# Nanobody variants against the bacterial toxin HicA

The surface that this nanobody covers on the bacterial toxin HicA is formed by two helical stretches and a short loop, with hydrophobic side chains lying among charged ones. Every structure and every effect on binding described here is computed rather than measured.

Target sequence: MNARRILERILFGSKNVRFDDLIKLAEAYGFRLERTNGSHHIFIHTGVRELLNLQDVNGMAKPYQIRQLLKLVEMYSLKIGE

Starting nanobody: EVQLVESGGGVVQPGGSLRLSCAASGFAFSRYTMYWYRQAAGIERELIASIYDEDITSYVDSVKGRFTISRDNSENTMYLQMNSLRAEDTGLYYCTAAHLSDVPQSGSEFPYWGQGTLVTVSS

This is the structural model for those sequences.
Amino acid sequence: MNARRILERILFGSKNVRFDDLIKLAEAYGFRLERTNGSHHIFIHTGVRELLNLQDVNGMAKPYQIRQLLKLVEMYSLKIGE
Amino acid sequence: EVQLVESGGGVVQPGGSLRLSCAASGFAFSRYTMYWYRQAAGIERELIASIYDEDITSYVDSVKGRFTISRDNSENTMYLQMNSLRAEDTGLYYCTAAHLSDVPQSGSEFPYWGQGTLVTVSS
């Protein structure tokens, strides 16, 4: 599933967002995985001061993690790549 | 302060068309995902369509191919073009919004709703 479709589902209220899909969305916005620490995946973005810490919880994305990504997207006016 | 005003409802025959408008004020319209809901008598409100931008739209299956959501950020207005209307489309139509960072989990995080615009599809 491409990043635009992942975002469409999130904004339409999908409760079944997989962690892998959240990762795809973050990567489409330009975040890159810097390191992992257990279930925590630490991402960086050259235009974003904050680190993005996403936690894999049984293969699923929790709503607060989706909000963390989208807050940075809004704050830095990020666009889905290319 | 924040206002959402729906208009364009009316009485049409099955197969007819209507175009709804949602005029918004009091918030940064272009930064919000806009939503259409409808409510038939005795039923909870149903989310039917959403638009973030021209490339990011969604519809409930029952309206796909018949309804088209659009927005004009320069006019702070969202639209719903409703074609091939059916009796089951009868109801009160509302618009609402959610900020991108306030991902809607229940459709209730934005506290402002208008009075709605009534669509009646009758033979």

Residues are numbered sequentially along each chain, not by an antibody scheme, and all mutations are in the binder. At the start, CDR2 lies against target L7, E8, L11 and F12, while CDR3 meets target L11, L70, K71, V73 and E74. CDR1 reaches both helical stretches.

## Trial 1: Y35W

What happens when Y35 in CDR1 becomes a larger aromatic residue, tryptophan?

Predicted affinity falls sharply, and the starting design stays. The tyrosine donates a hydrogen bond to the backbone of target L11. Tryptophan lacks its hydroxyl and needs more room, but the variant cannot be placed reliably on the target, so either explanation is tentative.

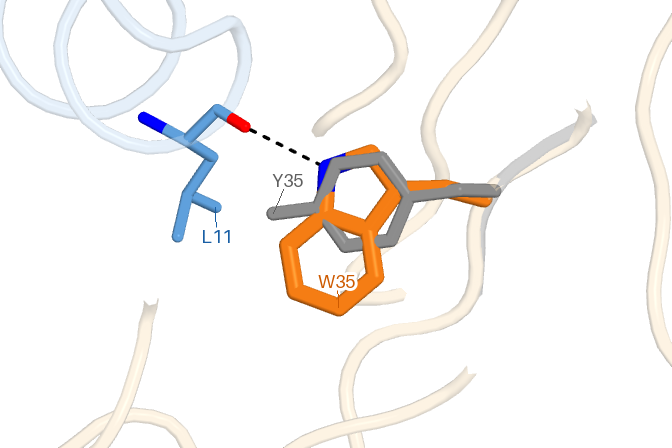
Y35W beside target L11, with the old side chain in gray, the new one in orange and the target in blue. Each close-up shows one of several predicted models, with close polar atoms joined by dashes; only those that persist from model to model count as bonds in the text.

## Trial 2: Y35L and S58L

How does the design fare with leucine at both position 35 in CDR1 and position 58 in CDR2?

It comes out far behind in the prediction, and neither mutation is kept. Beforehand, Y35 bonds to the backbone of target L11 and S58 rests against target F12. The double mutant has no dependable modelled arrangement, and this trial cannot divide the blame.

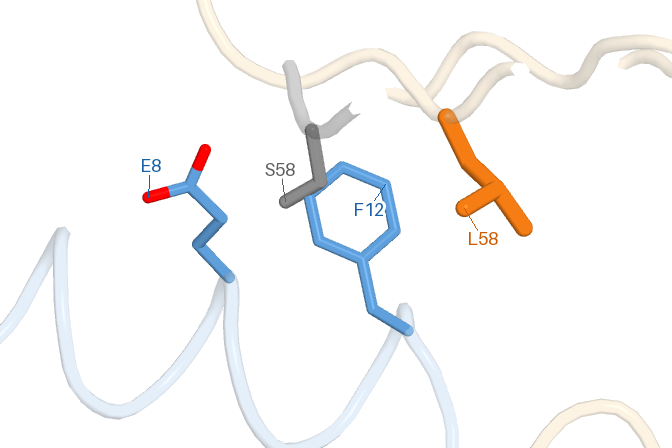
S58L with target E8 and F12.

## Trial 3: T33I

What follows from replacing T33 in CDR1 with isoleucine?

T33I is predicted to boost binding and is carried forward. Threonine only grazes target L11, whereas isoleucine settles against it, probably because a larger, nonpolar side chain suits a leucine neighbor. Binder I56 also gains contact with target R4, and binder L100 trades target L11 for E74.

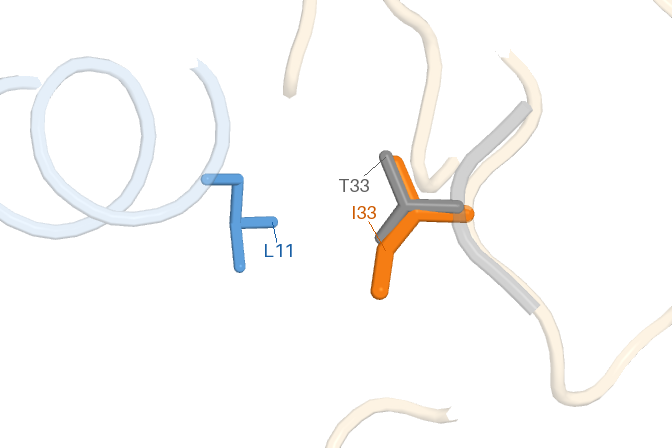
T33I with target L11.

## Trial 4: H99R

With I33 in place, what does arginine do at position 99 in CDR3?

The modelled interaction gets stronger, so H99R joins the best design so far. Histidine lies against target E74 and hydrogen-bonds to it; arginine keeps the contact without that bond. Meanwhile, the backbones of binder L100 and S101 gain hydrogen bonds to E74, L100 regains target L11, and binder R31 loses its salt bridge to E74. The benefit may come from a better seating of CDR3 around this acidic residue.

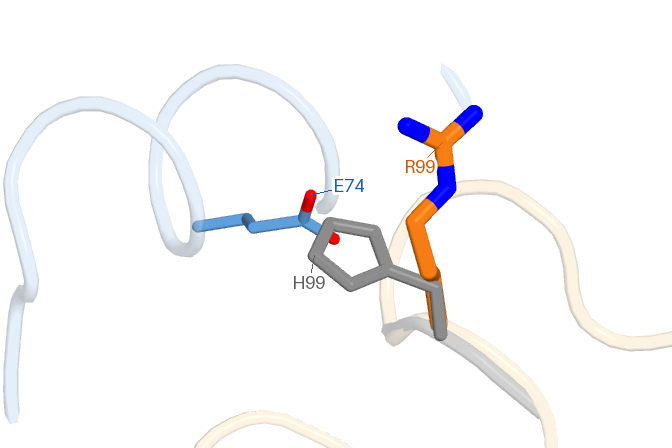
H99R with target E74.

## Trial 5: Y59F

Does it matter if Y59 in CDR2 loses its hydroxyl and becomes phenylalanine?

Predicted affinity is essentially unchanged, and tyrosine stays. Either ring merely brushes target F12, which suggests that the hydroxyl has little to do at the interface.

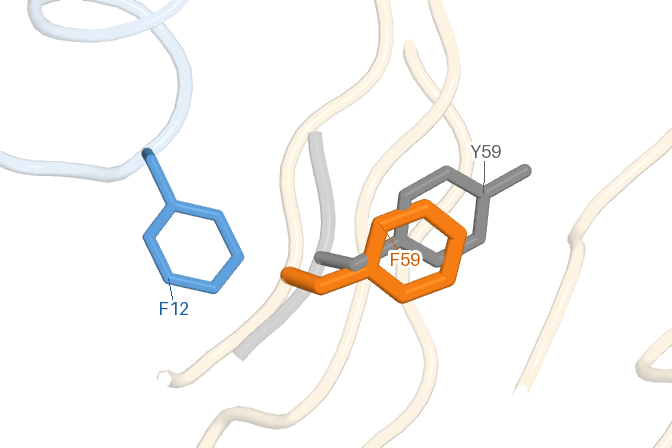
Y59F with target F12.

## Trial 6: R31K and Y35G

What is the effect of pairing R31K with Y35G in CDR1?

The pair is computed to be unfavorable and is dropped. R31 hydrogen-bonds to the backbone of target E74, while lysine bonds to target S77 instead. Glycine gives up both the tyrosine's hydrogen bond and its packing with target L11.

Other contacts rearrange: binder D53 gains a salt bridge to target R4, for example, but binder S58 and L100 lose hydrogen bonds to target E8 and E74, respectively. The missing tyrosine is a plausible cause, though it is not isolated here.

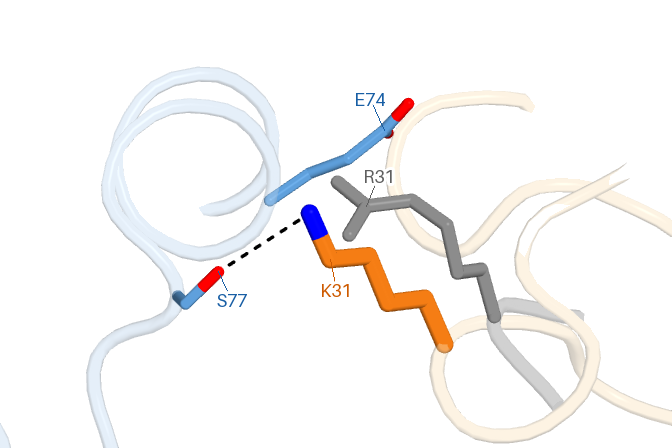
R31K with target E74 and S77.

## Trial 7: I56R

How does the interface respond to arginine in place of I56 in CDR2?

I56R is predicted to diminish binding greatly, so isoleucine remains. It lies along target R4, L7 and E8, whereas the arginine variant yields no trustworthy structure of the complex. A long, positive side chain may be ill suited beside the target's hydrophobic L7 and positive R4, even with E8 nearby.

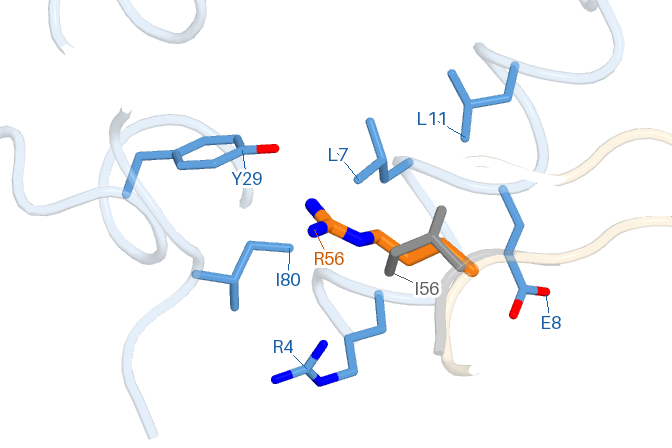
I56R with target R4, L7, E8, L11, Y29 and I80.

## Trial 8: S58L

What does S58L in CDR2 do on its own?

The modelled interaction gets much weaker, and serine is retained. In the best design so far, S58 touches target F12 and hydrogen-bonds to the backbone of target E8. Leucine contacts target E8, L11 and F12 but cannot make that bond. Binder Y35 and L100 also lose their hydrogen bonds to target L11 and E74, and binder I56 leaves target R4. The extra bulk seems to buy local contact by displacing other parts of the binder.

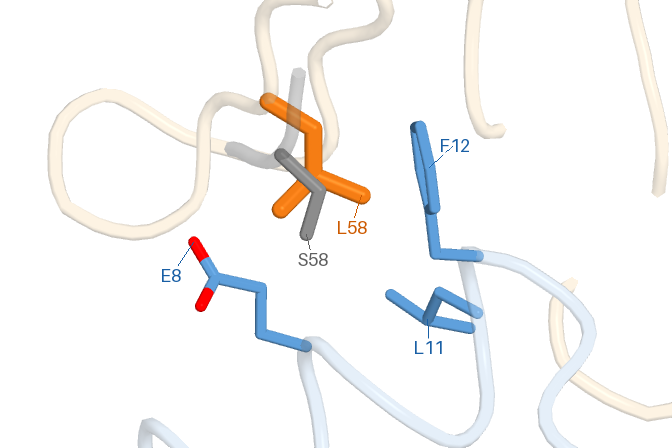
S58L with target E8, L11 and F12.

## Trial 9: Q105F and G107A

What comes of making Q105F and G107A together in CDR3?

Predicted affinity rises, and both mutations are carried forward. Glutamine hardly reaches target K15, but phenylalanine nestles between the target's G13, S14 and K15 loop and its helical P63, I66 and R67. Binder V103 also gains contact with target I10 and L70, and its backbone bonds to target R67.

Position 107 has no consistent target contact before or after. The ring is therefore the likelier contributor, but alanine could influence the shape of CDR3, and neither mutation is tested alone.

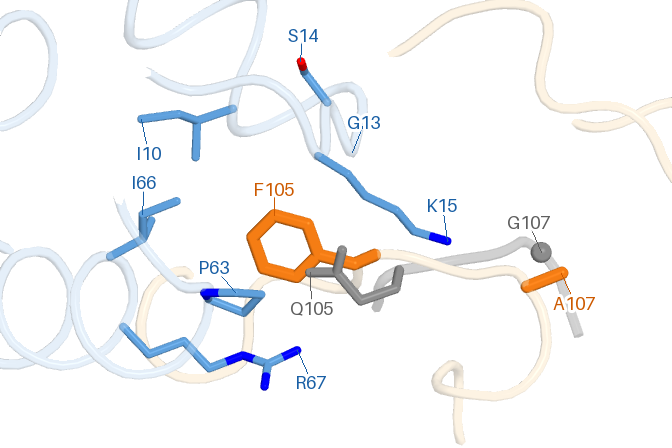
Q105F and G107A with target I10, G13, S14, K15, P63, I66 and R67.

## Trial 10: P104N

How does exchanging the neighboring P104 for asparagine turn out?

P104N is computed to be strongly unfavorable and is discarded. Proline only skims target G13 and R67, and asparagine is similarly loose against target I10, G13 and S14. However, binder F105 loses contact with target G13, S14 and K15. Proline restricts the backbone, so it probably serves to hold the adjacent ring in position.

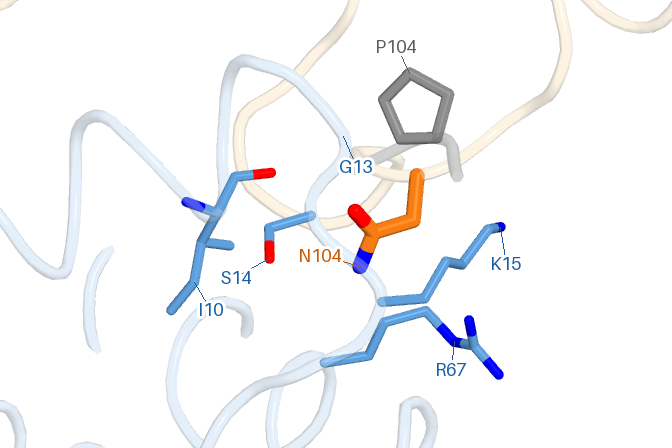
P104N with target I10, G13, S14, K15 and R67.

## Trial 11: R31K

What happens when R31K in CDR1 is made alone?

The variant comes out about level in the prediction, and R31 stays. By now arginine has only a glancing contact with target E74, and lysine has no lasting partner. This points toward Y35G as the problem in trial 6, although CDR3 has changed since then.

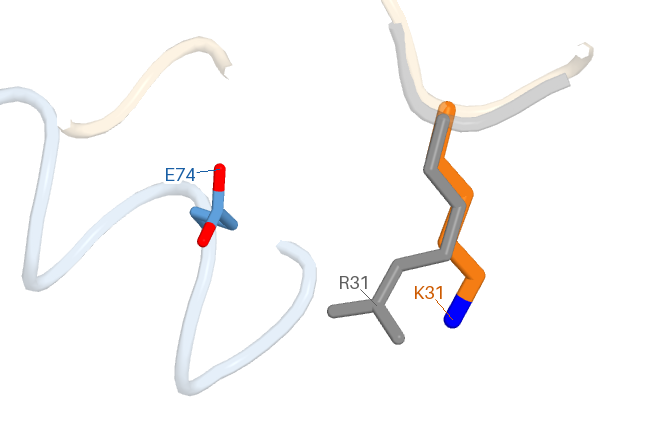
R31K with target E74.

## Trial 12: D55E and S101D

Where does the design stand with D55E in CDR2 and S101D in CDR3?

It comes out behind in the prediction, so both mutations are set aside. D55 sits at the fringe of target R4 and E8, and the longer glutamate forms a salt bridge with R4. S101 hydrogen-bonds to target E74 through both backbone and side chain; aspartate touches target K71 and E74 but makes neither bond.

Binder L100 also loses its bond to E74 and binder V103 leaves target I10, though binder R31 regains its salt bridge with E74. Placing an acid beside the target's glutamate may cost more than the salt bridges return, but the mutations are not separated.

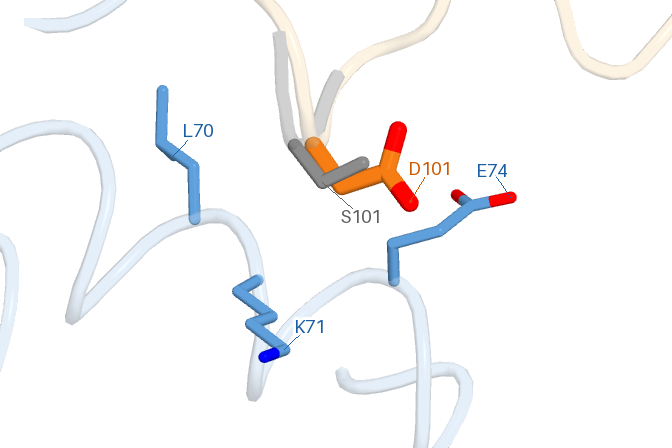
S101D with target L70, K71 and E74.

## Trial 13: F105Y

What does adding a hydroxyl to F105 in CDR3 do?

F105Y leaves predicted binding about where it is, and phenylalanine is kept. Tyrosine preserves the ring's contacts except that with target I66, while binder V103 loses target I10. The site appears to accept either ring.

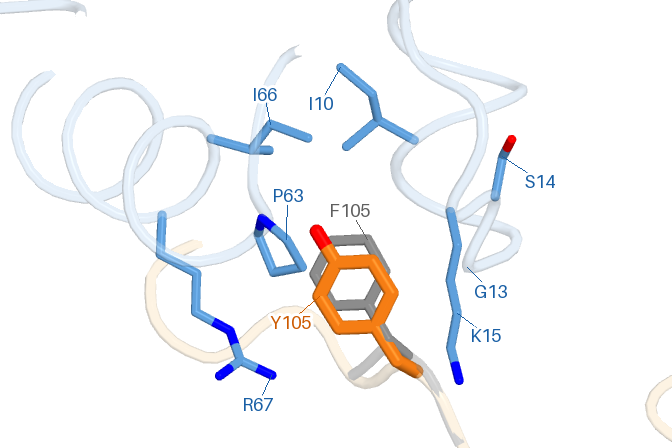
F105Y with target I10, G13, S14, K15, P63, I66 and R67.

## Trial 14: Y35T

How does threonine, which also carries a hydroxyl, compare with Y35 in CDR1?

Predicted affinity falls steeply, and tyrosine stays. Threonine loses the bond to the backbone of target L11, presumably because it is too short. Binder I33 and Y52 gain contact with target F12 and L7, respectively, but binder L47 leaves F12, and binder S58 and L100 lose their bonds to target E8 and E74.

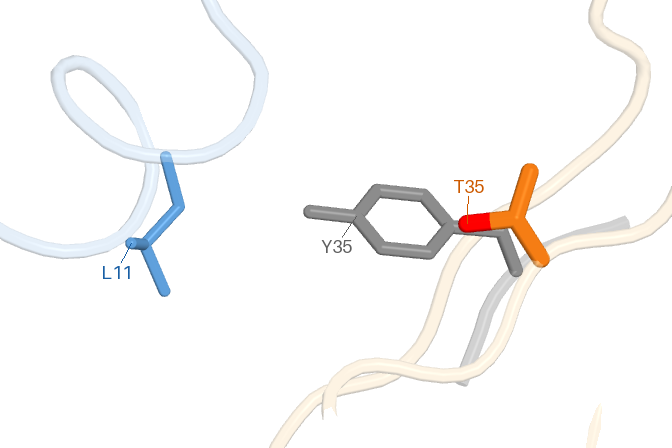
Y35T with target L11.

## Trial 15: V103Q

What results when V103 in CDR3 becomes a polar glutamine?

The mutation is computed to be roughly neutral, so valine remains. Both residues sit against target I10, L11 and L70 and bond through their backbone to target R67. Glutamine adds hydrogen bonds to the backbone of target I10 and L11, whose value may be offset by the cost of stripping water from its amide.

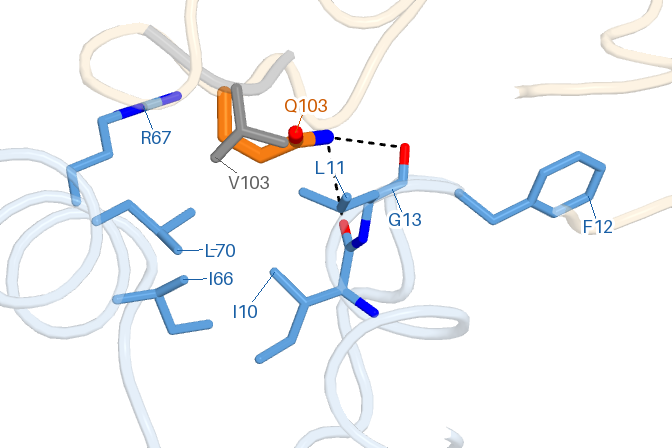
V103Q with target I10, L11, F12, G13, I66, R67 and L70.

## Trial 16: Y35I

How does hydrophobic isoleucine perform in place of Y35 in CDR1?

Y35I comes out far behind in the prediction and is not kept. The bond to target L11 disappears, and isoleucine finds no stable contact. The surrounding changes echo those of Y35T, plus a salt bridge from binder D53 to target R4. Taken together, the replacements suggest that this position needs tyrosine's combination of shape, reach and hydroxyl.

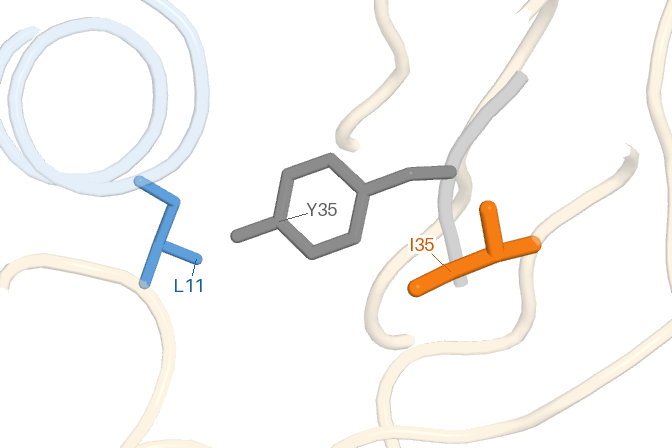
Y35I with target L11.

## The design with T33I, H99R, Q105F and G107A

The best design overall is the one from trial 9. Its predicted binding is far stronger than that of the start, and its interface is modelled with confidence.

Final nanobody: EVQLVESGGGVVQPGGSLRLSCAASGFAFSRYIMYWYRQAAGIERELIASIYDEDITSYVDSVKGRFTISRDNSENTMYLQMNSLRAEDTGLYYCTAARLSDVPFSASEFPYWGQGTLVTVSS

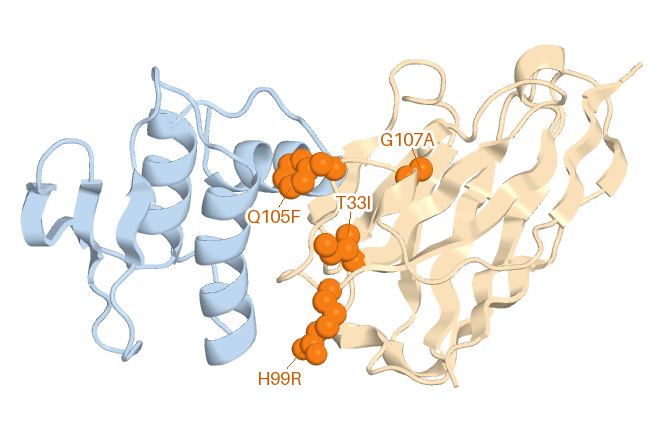
The whole final complex, with the target in pale blue, the binder in pale orange and the side chains changed by T33I, H99R, Q105F and G107A as orange spheres.

## What HicA wants from a binder

Around target L7, E8, L11 and F12, the predictions favor hydrophobic packing combined with well-placed hydrogen bonds to the target's backbone. In the binder, that means isoleucine at 33 and 56, tyrosine at 35 and a small serine at 58, with L47, S50, Y52 and V60 completing the patch.

At target E74, they favor a positive charge and hydrogen-bond donors: binder R99, which forms a salt bridge in the final model, the backbones of L100 and S101, and the S101 hydroxyl. Between the target's loop and its P63 to R67 stretch, they favor phenylalanine or tyrosine at binder position 105, preceded by proline. Nearby, binder E109 pairs with target R67.

Binder positions 31, 59 and 103 tolerate the replacements tried. The predictions argue against replacing binder Y35 or P104, putting arginine at 56 or adding bulk at 58, and, less certainly, against an acid at 101.